Q: How does a minibinder grip a site that mixes greasy side chains, charges and exposed backbone? The target is the bacterial hydrogenase assembly protein HypC.

Target sequence: MCLAVPMKVIEINGSLGMGEVGGVKREINLMLLSDIKIGEYVIVHAGSAIQKLDEAEAEKTLSLLREMVEKTNYFPSELLCMNYQ

Starting 68-residue binder: SKERMIEYVKLMLRMAAPSDEREANRMKRMLNNLLKKLEAVEDEEEEEELEEEWIRLAREFLHMAFMN

A model of the two together, with the target as the first chain:
């Protein structure tokens, strides 16, 4: 099951990088996009970044997602670990 | 509120749209059905029932989004 998830790019190493959403870090393939920088936001689908998001759109989308987590009390063990820093 | 629930359902549909998997397609069908009900609801009691349905569906959606 593979959804299109917005993530913040937190590391870049060649054509690969690390994305972050809600504290969860995932390796992502950046080959389909050019000129992505650390701190920018992308839509990730099937492990690949497929579209760049502007910051305002990304913040709105992530805010709604965060609200859904709170309203539904969805706290799997992975999400509990996501708040750990 | 039903307006906020509509916003959440539309977000979930946008995030599921690129997927052509059986579970994602089932989720999209259920979300479209819920969206129609939310847009049509006028009864406060029915709206509360739809909120319960929304919660159950949103939990399944979040599981799909975060439990690859």
């Amino acid at each position: 099951m593979c959804l299109a998830v917005p993530m913040k790019v937190i590391e870049i190493n060649g054509s690969l990088g690390m994305g972050e959403v809600g504290g969860v870090k995932r390796e992502i393939n950046l080959m389909l996009l050019s000129d992505i920088k650390i701190g920018e936001y992308v839509i990730v689908h099937a492990g690949s970044a497929i579209q760049k998001l502007d910051e305002a759109e990304a913040e709105k989308t992530l805010s709604l997602l965060r609200e859904m987590v709170e309203k539904t009390n969805y706290f799997p063990s992975e999400l509990l670990c996501m708040n750990y820093q | 509120s039903k307006e906020r629930m509509i916003e959440y359902v539309k977000l979930m549909l946008r995030m599921a749209a690129p997927s052509d998997e059986r579970e994602a397609n089932r989720m999209k069908r259920m979300l479209n059905n819920l969206l129609k009900k939310l847009e049509a609801v006028e009864d406060e009691e029915e709206e509360e029932e739809l909120e319960e349905e929304w919660i159950r569906l949103a939990r399944e959606f979040l599981h799909m989004a975060f439990m690859n």

A: It has to cover nonpolar groups without stranding polar ones. Here, binder helices 1 and 3 meet the target helix bearing Leu64, Glu67, Met68 and Lys71, while a binder loop meets the target's N-terminus. All structures and outcomes are computed, not measured.

Q: In the first round, do the binder substitutions Tyr8Arg/Met30His/Phe61Thr improve binding?

A: Yes, a predicted improvement, and this becomes the parent sequence. Arg8 turns a hydrogen bond with target Glu67 into a salt bridge, a plausible gain. Thr61 keeps target Met68 but releases Leu3, and His30 makes no lasting contact. No substitution can be credited alone.

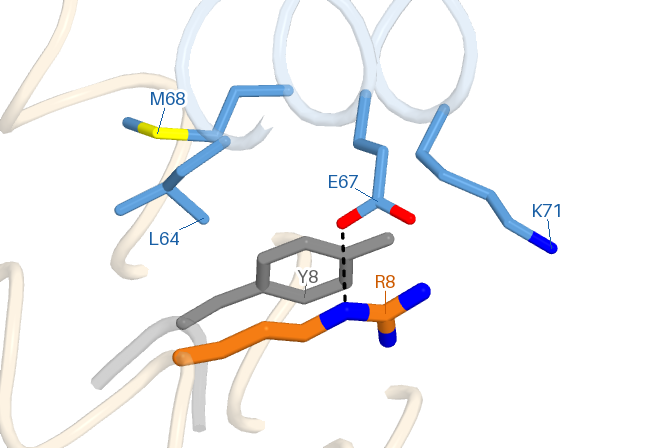
Tyr8Arg beside Leu64, Glu67, Met68 and Lys71, with the old side chain gray, the new orange and target residues blue. Only one of the repeated predictions is pictured each time, with dashes for its possible hydrogen bonds; some don't hold up in repeat predictions, and the text doesn't count them.

Q: Does Met15Trp/Pro18His reduce the hold?

A: Yes, the predicted hold is reduced. Trp15 reaches further, to target Pro6, Leu65 and Met68, but loop residue His18 leaves target Ala4 and His45 for Ile43. Bulk may unsettle the loop's fit.

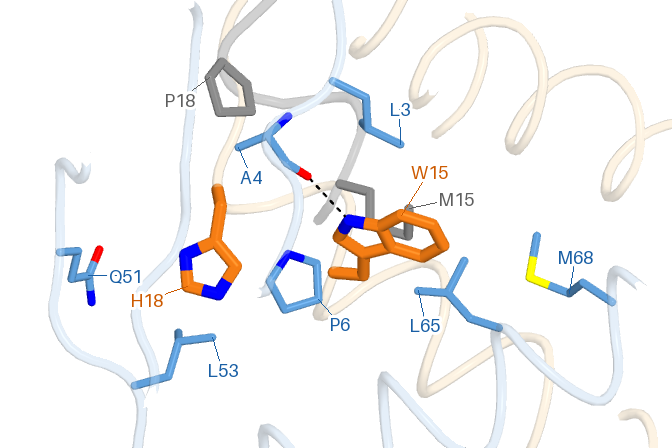
Met15Trp/Pro18His near target Leu3, Ala4, Pro6, Leu65 and Met68.

Q: Is Ala16Leu/Leu62Ala worth synthesizing for tighter binding?

A: No, it is expected to bind far worse. Leu16 gains target Met1 and Leu3, but Ala62 loses target Met68 and Val69, probably leaving a hydrophobic hollow underfilled.

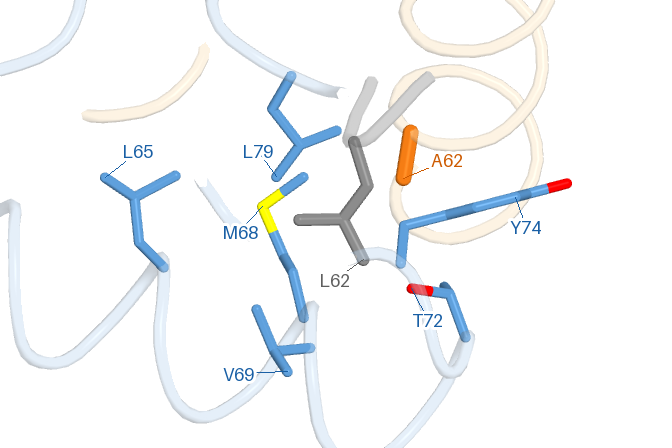
Leu62Ala among target Met68, Val69, Thr72 and Tyr74.

Q: Does Ala24Val/Glu49Arg improve on the parent sequence?

A: Yes, predicted binding improves, and both carry forward. Val24, on helix 2, reaches target Leu3 where alanine made no lasting contact. That burial is the likelier explanation, since position 49 stays off the target.

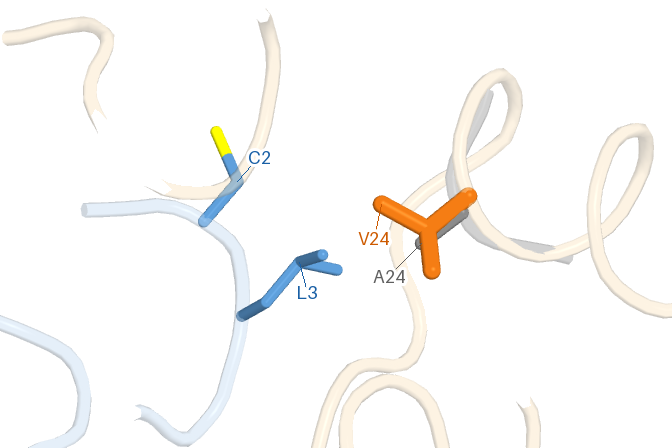
Ala24Val beside target Cys2 and Leu3.

Q: Does Arg4Ser/Glu21Ser/Glu51Ile loosen the grip?

A: Yes, sharply in the prediction, which finds no reliable binding arrangement. In the parent sequence, Arg4 and Glu51 form salt bridges with target Glu67 and Lys71, and Glu21 grazes target Cys2. Removing those bridges may be responsible.

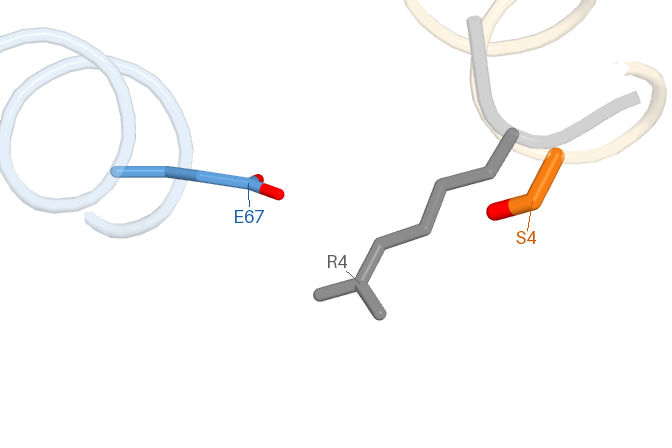
Arg4Ser, overlaid on the earlier pose, near target Glu67.

Q: Is Trp54Phe/Arg59Pro/Leu62Lys worth making?

A: No, predicted binding is far worse, with no trustworthy placement. Trp54 otherwise covers target Met68 and Lys71, and Arg59 covers Thr72 and Tyr74. Proline could disrupt helix 3, while Lys62 would put charge into leucine's greasy seat.

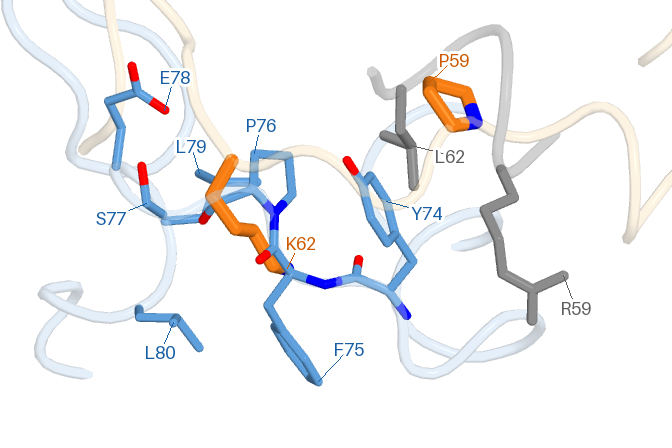
Leu62Lys/Arg59Pro, overlaid on the earlier pose, near target Tyr74 and Leu79.

Q: Is Met64Asp/Phe66Trp an improvement?

A: No, a large predicted step backward, and the binder shifts. Asp64 loses target Leu3 and a backbone hydrogen bond to Cys2. Trp66 abandons target Val21, Val24 and Leu79 for Glu78, perhaps being too large for that pocket.

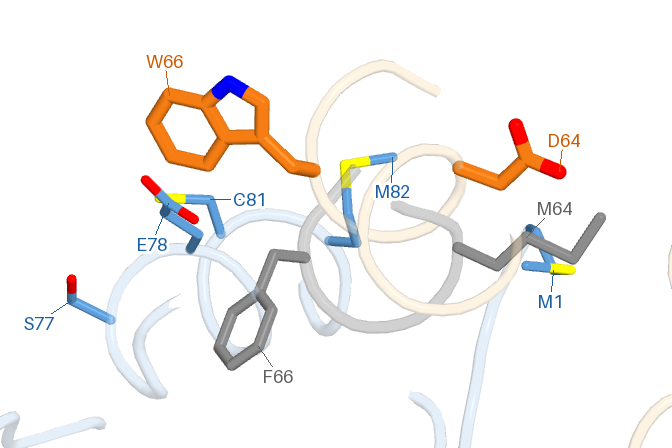
Phe66Trp/Met64Asp near target Met1 and Glu78, with the old binder overlaid on the new pose.

Q: Does Leu11Ile/Arg59Thr/Thr61His weaken the hold?

A: Yes, the modelled hold weakens. Ile11 adds target Thr61 and His61 adds target Leu3, but Thr59 loses target Thr72. Arginine's reach may matter more than those additions.

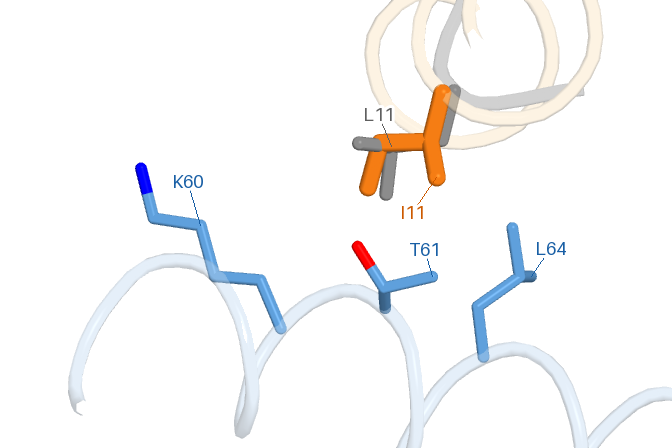
Leu11Ile beside target Lys60, Thr61 and Leu64.

Q: Does Glu52Gln/Trp54Glu merit synthesis?

A: Yes, likely: it is predicted to bind better and becomes the parent sequence. Position 52 stays off the target, while Glu54 gives up Met68 and only brushes Lys71. Meanwhile, binder Arg4 gains target Ser63 and Leu64. Better seating, or an acid near the lysine, may explain it.

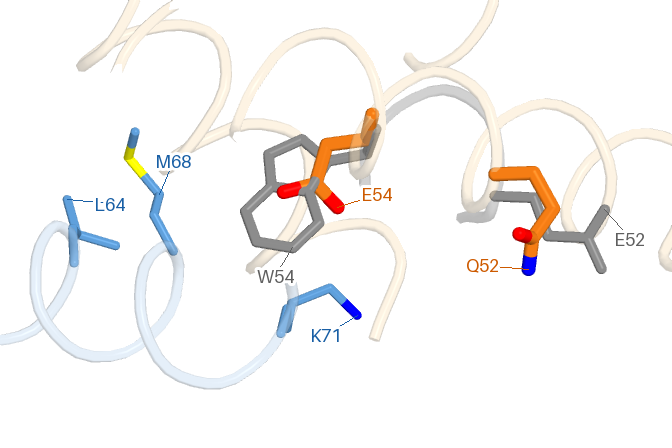
Trp54Glu/Glu52Gln near target Leu64, Met68 and Lys71.

Q: Does Thr61Asn/Phe66Asn do better?

A: No, predicted binding falls steeply. Asn61 still meets target Met68, but Asn66 vacates the pocket of target Met1, Val5, Val21, Val24 and Leu79. Its hydrogen bond to the target's Glu78 backbone seems poor compensation.

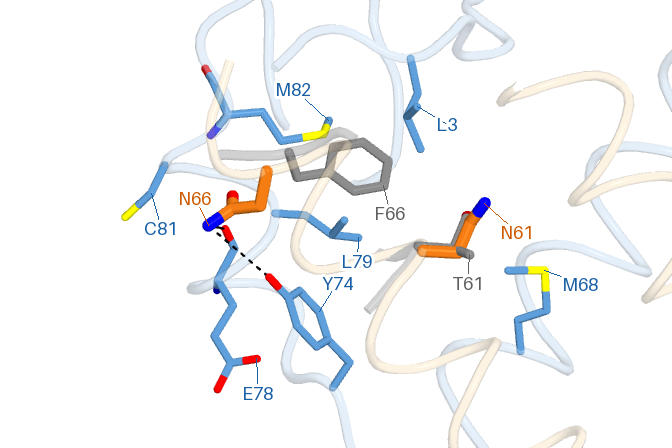
Phe66Asn/Thr61Asn near target Met68, Tyr74, Glu78 and Leu79.

Q: Does Ser19His/Asn68Glu reduce the hold?

A: Yes, the computed hold is much reduced. His19 keeps serine's hydrogen bonds to target Cys2 and His45 and adds Leu3, while Glu68 hardly engages. Binder Phe66 loses target Val24, but the contacts don't explain so large a drop.

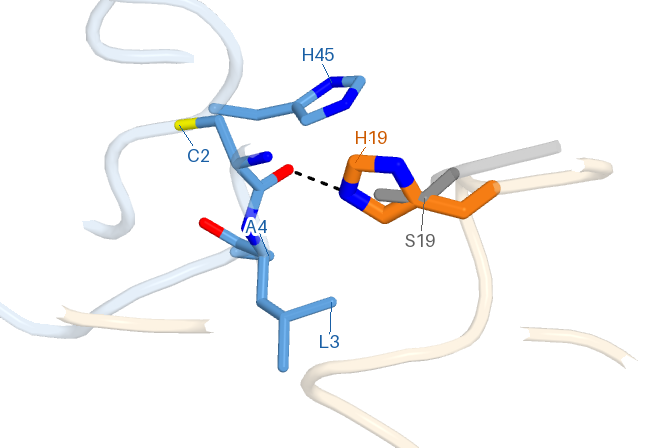
Ser19His beside target Cys2, Leu3 and His45.

Q: Is Leu62Val/Ala65Glu worth synthesizing?

A: No, it is expected to bind much worse. Val62 loses target Met68 and Val69, as alanine did. Glu65 gains a salt bridge with target Arg26, but lies against Leu3 and Val5, where charge is probably costly.

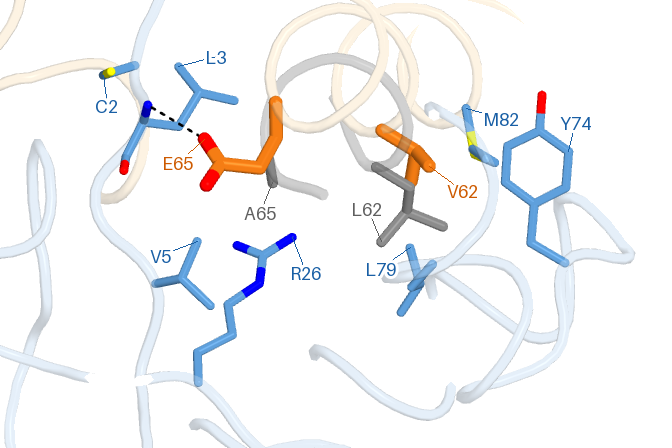
Leu62Val/Ala65Glu near target Leu3, Val5, Arg26 and Tyr74.

Q: Is Arg8Glu/Arg14Tyr/Arg59Glu an improvement?

A: No, it is predicted to be far worse, without a dependable docking position. Glu8 would face target Glu67 with like charge, and Glu59 could not replace arginine's hydrogen bond to the target's Thr72 backbone. Arg14 has only marginal contacts to lose.

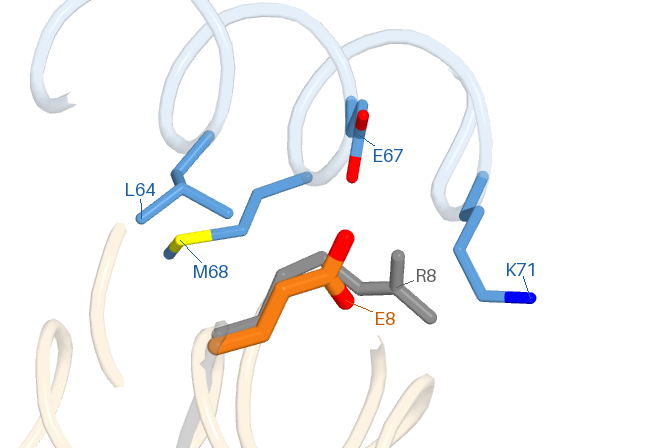
Arg8Glu, overlaid on the earlier pose, near target Glu67 and Lys71.

Q: Does Arg8Leu/Ala65Ser loosen the grip?

A: Yes, the predicted grip is far looser. Leu8 still lies against the target helix but cannot pair with Glu67, and Ser65 loses alanine's close fit with target Leu3. Either could contribute.

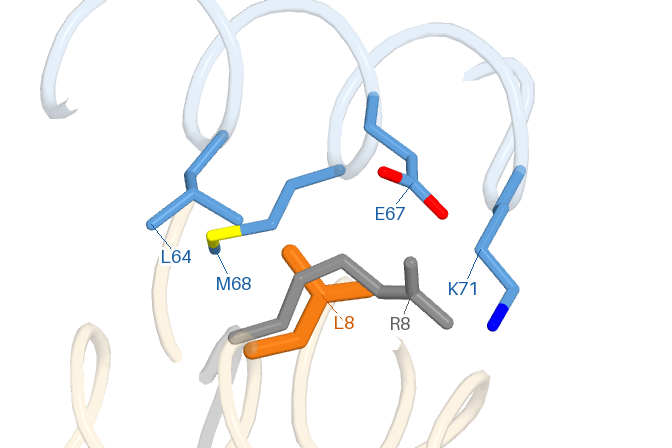
Arg8Leu beside target Leu64, Glu67, Met68 and Lys71.

Q: Is Pro18Met/Glu39Lys/Glu54Trp worth making?

A: No, it is predicted to bind worse. Met18 trades target Ala4 and His45 for Ile50, and position 39 stays clear. Trp54 regains target Met68, but binder Arg4 loses Ser63 and Leu64, fitting the idea that bulk at 54 alters the seating.

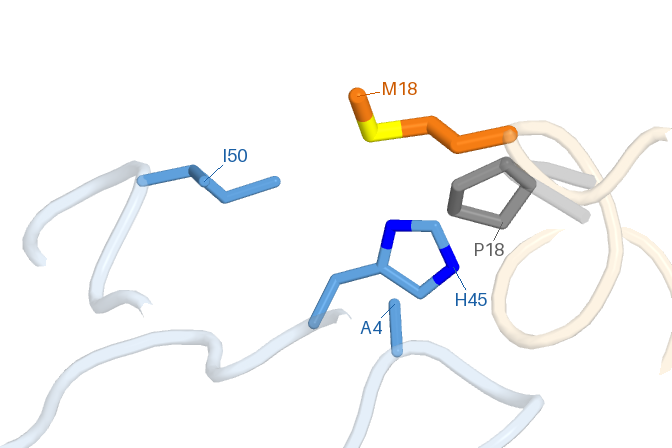
Pro18Met near target Ala4, His45 and Ile50.

Q: Does Glu21Pro/Glu54Met improve binding?

A: No, a large predicted step backward, with no credible complex. These glutamates only skim target Cys2 and Lys71, so contacts explain little. Proline might distort the loop.

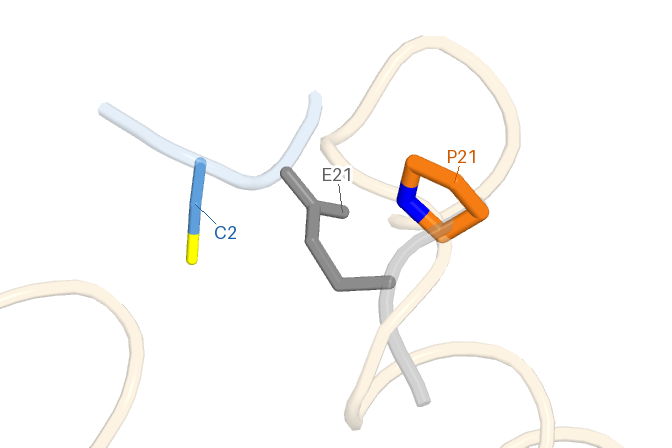
Glu21Pro, overlaid on the earlier pose, near target Cys2.

Q: Does Glu7Ala/Glu51Asp reduce the hold?

A: No, the predicted hold is about the same, and the parent sequence stays. Ala7 loses a salt bridge to target Lys60, but Asp51 keeps the one to Lys71, and binder Glu54 joins it, possibly compensating.

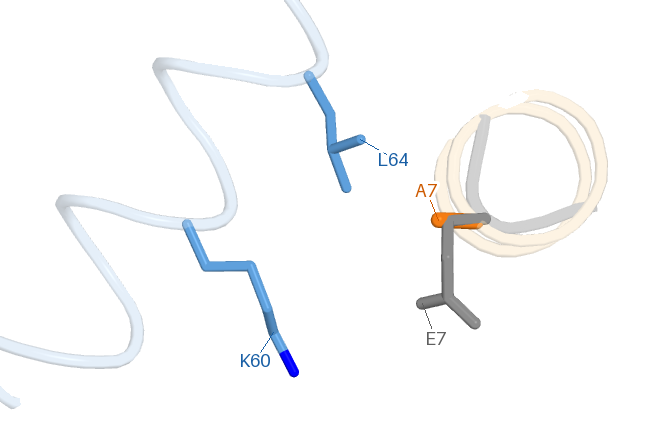
Glu7Ala beside target Lys60 and Leu64.

Q: Is Arg8Leu/Glu54Phe/Thr61Phe worth synthesizing?

A: No, expected binding is far worse. Phe61 regains target Leu3, but Phe54 merely grazes Thr72 and Leu8 forfeits the Glu67 salt bridge. Binder Glu7 also loses target Lys60. Added grease apparently cannot replace these charge pairs.

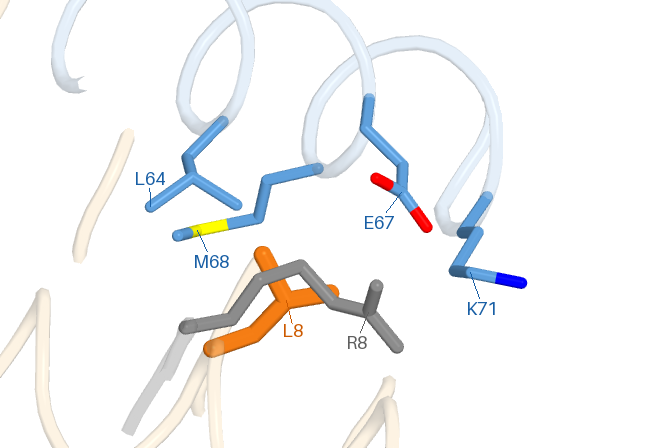
Arg8Leu against target Leu64, Glu67, Met68 and Lys71.

Q: Which design comes out best?

A: The one combining Tyr8Arg/Met30His/Phe61Thr, Ala24Val/Glu49Arg and Glu52Gln/Trp54Glu. It is predicted to bind far better than the start, with a confidently modelled interface.

Final sequence: SKERMIERVKLMLRMAAPSDEREVNRMKRHLNNLLKKLEAVEDEEEEERLEQEEIRLARETLHMAFMN

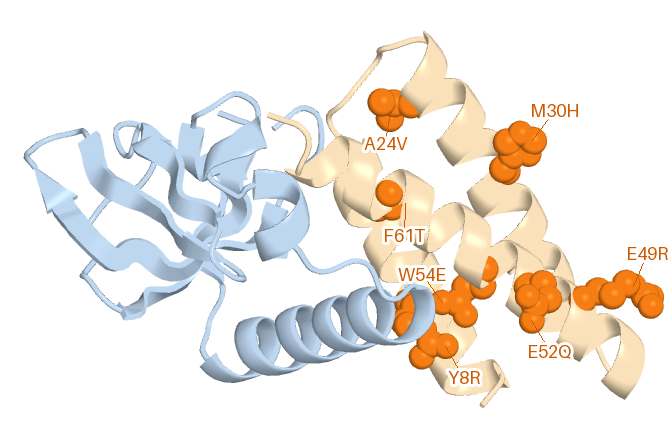
The final complex, with the target pale blue, the binder pale orange and side chains that differ from the start as orange spheres.

Q: What does this target want from a binder?

A: Since substitutions come in groups, each preference is an inference. The predictions favor a well-fitted hydrophobic core: Leu62 against target Met68 and Val69, Phe66 in the pocket of target Val21, Val24 and Leu79, and nonpolar Val24, Met64 and Ala65 around target Leu3.

Around that core they favor matched polar groups: Arg4 and Arg8 for target Glu67, an acid at 51 for target Lys71, and Arg59 for the target's Thr72 backbone. Met15, Pro18 and Ser19 suit the target's N-terminal stretch and His45, and modest Glu54 and Thr61 appear preferable to aromatics.

They disfavor shrinking 62, resizing 66, putting charge into the core, removing the arginines facing target Glu67, and adding proline at 21 or 59. Bulk that merely touches more of the target does not reliably improve predicted binding.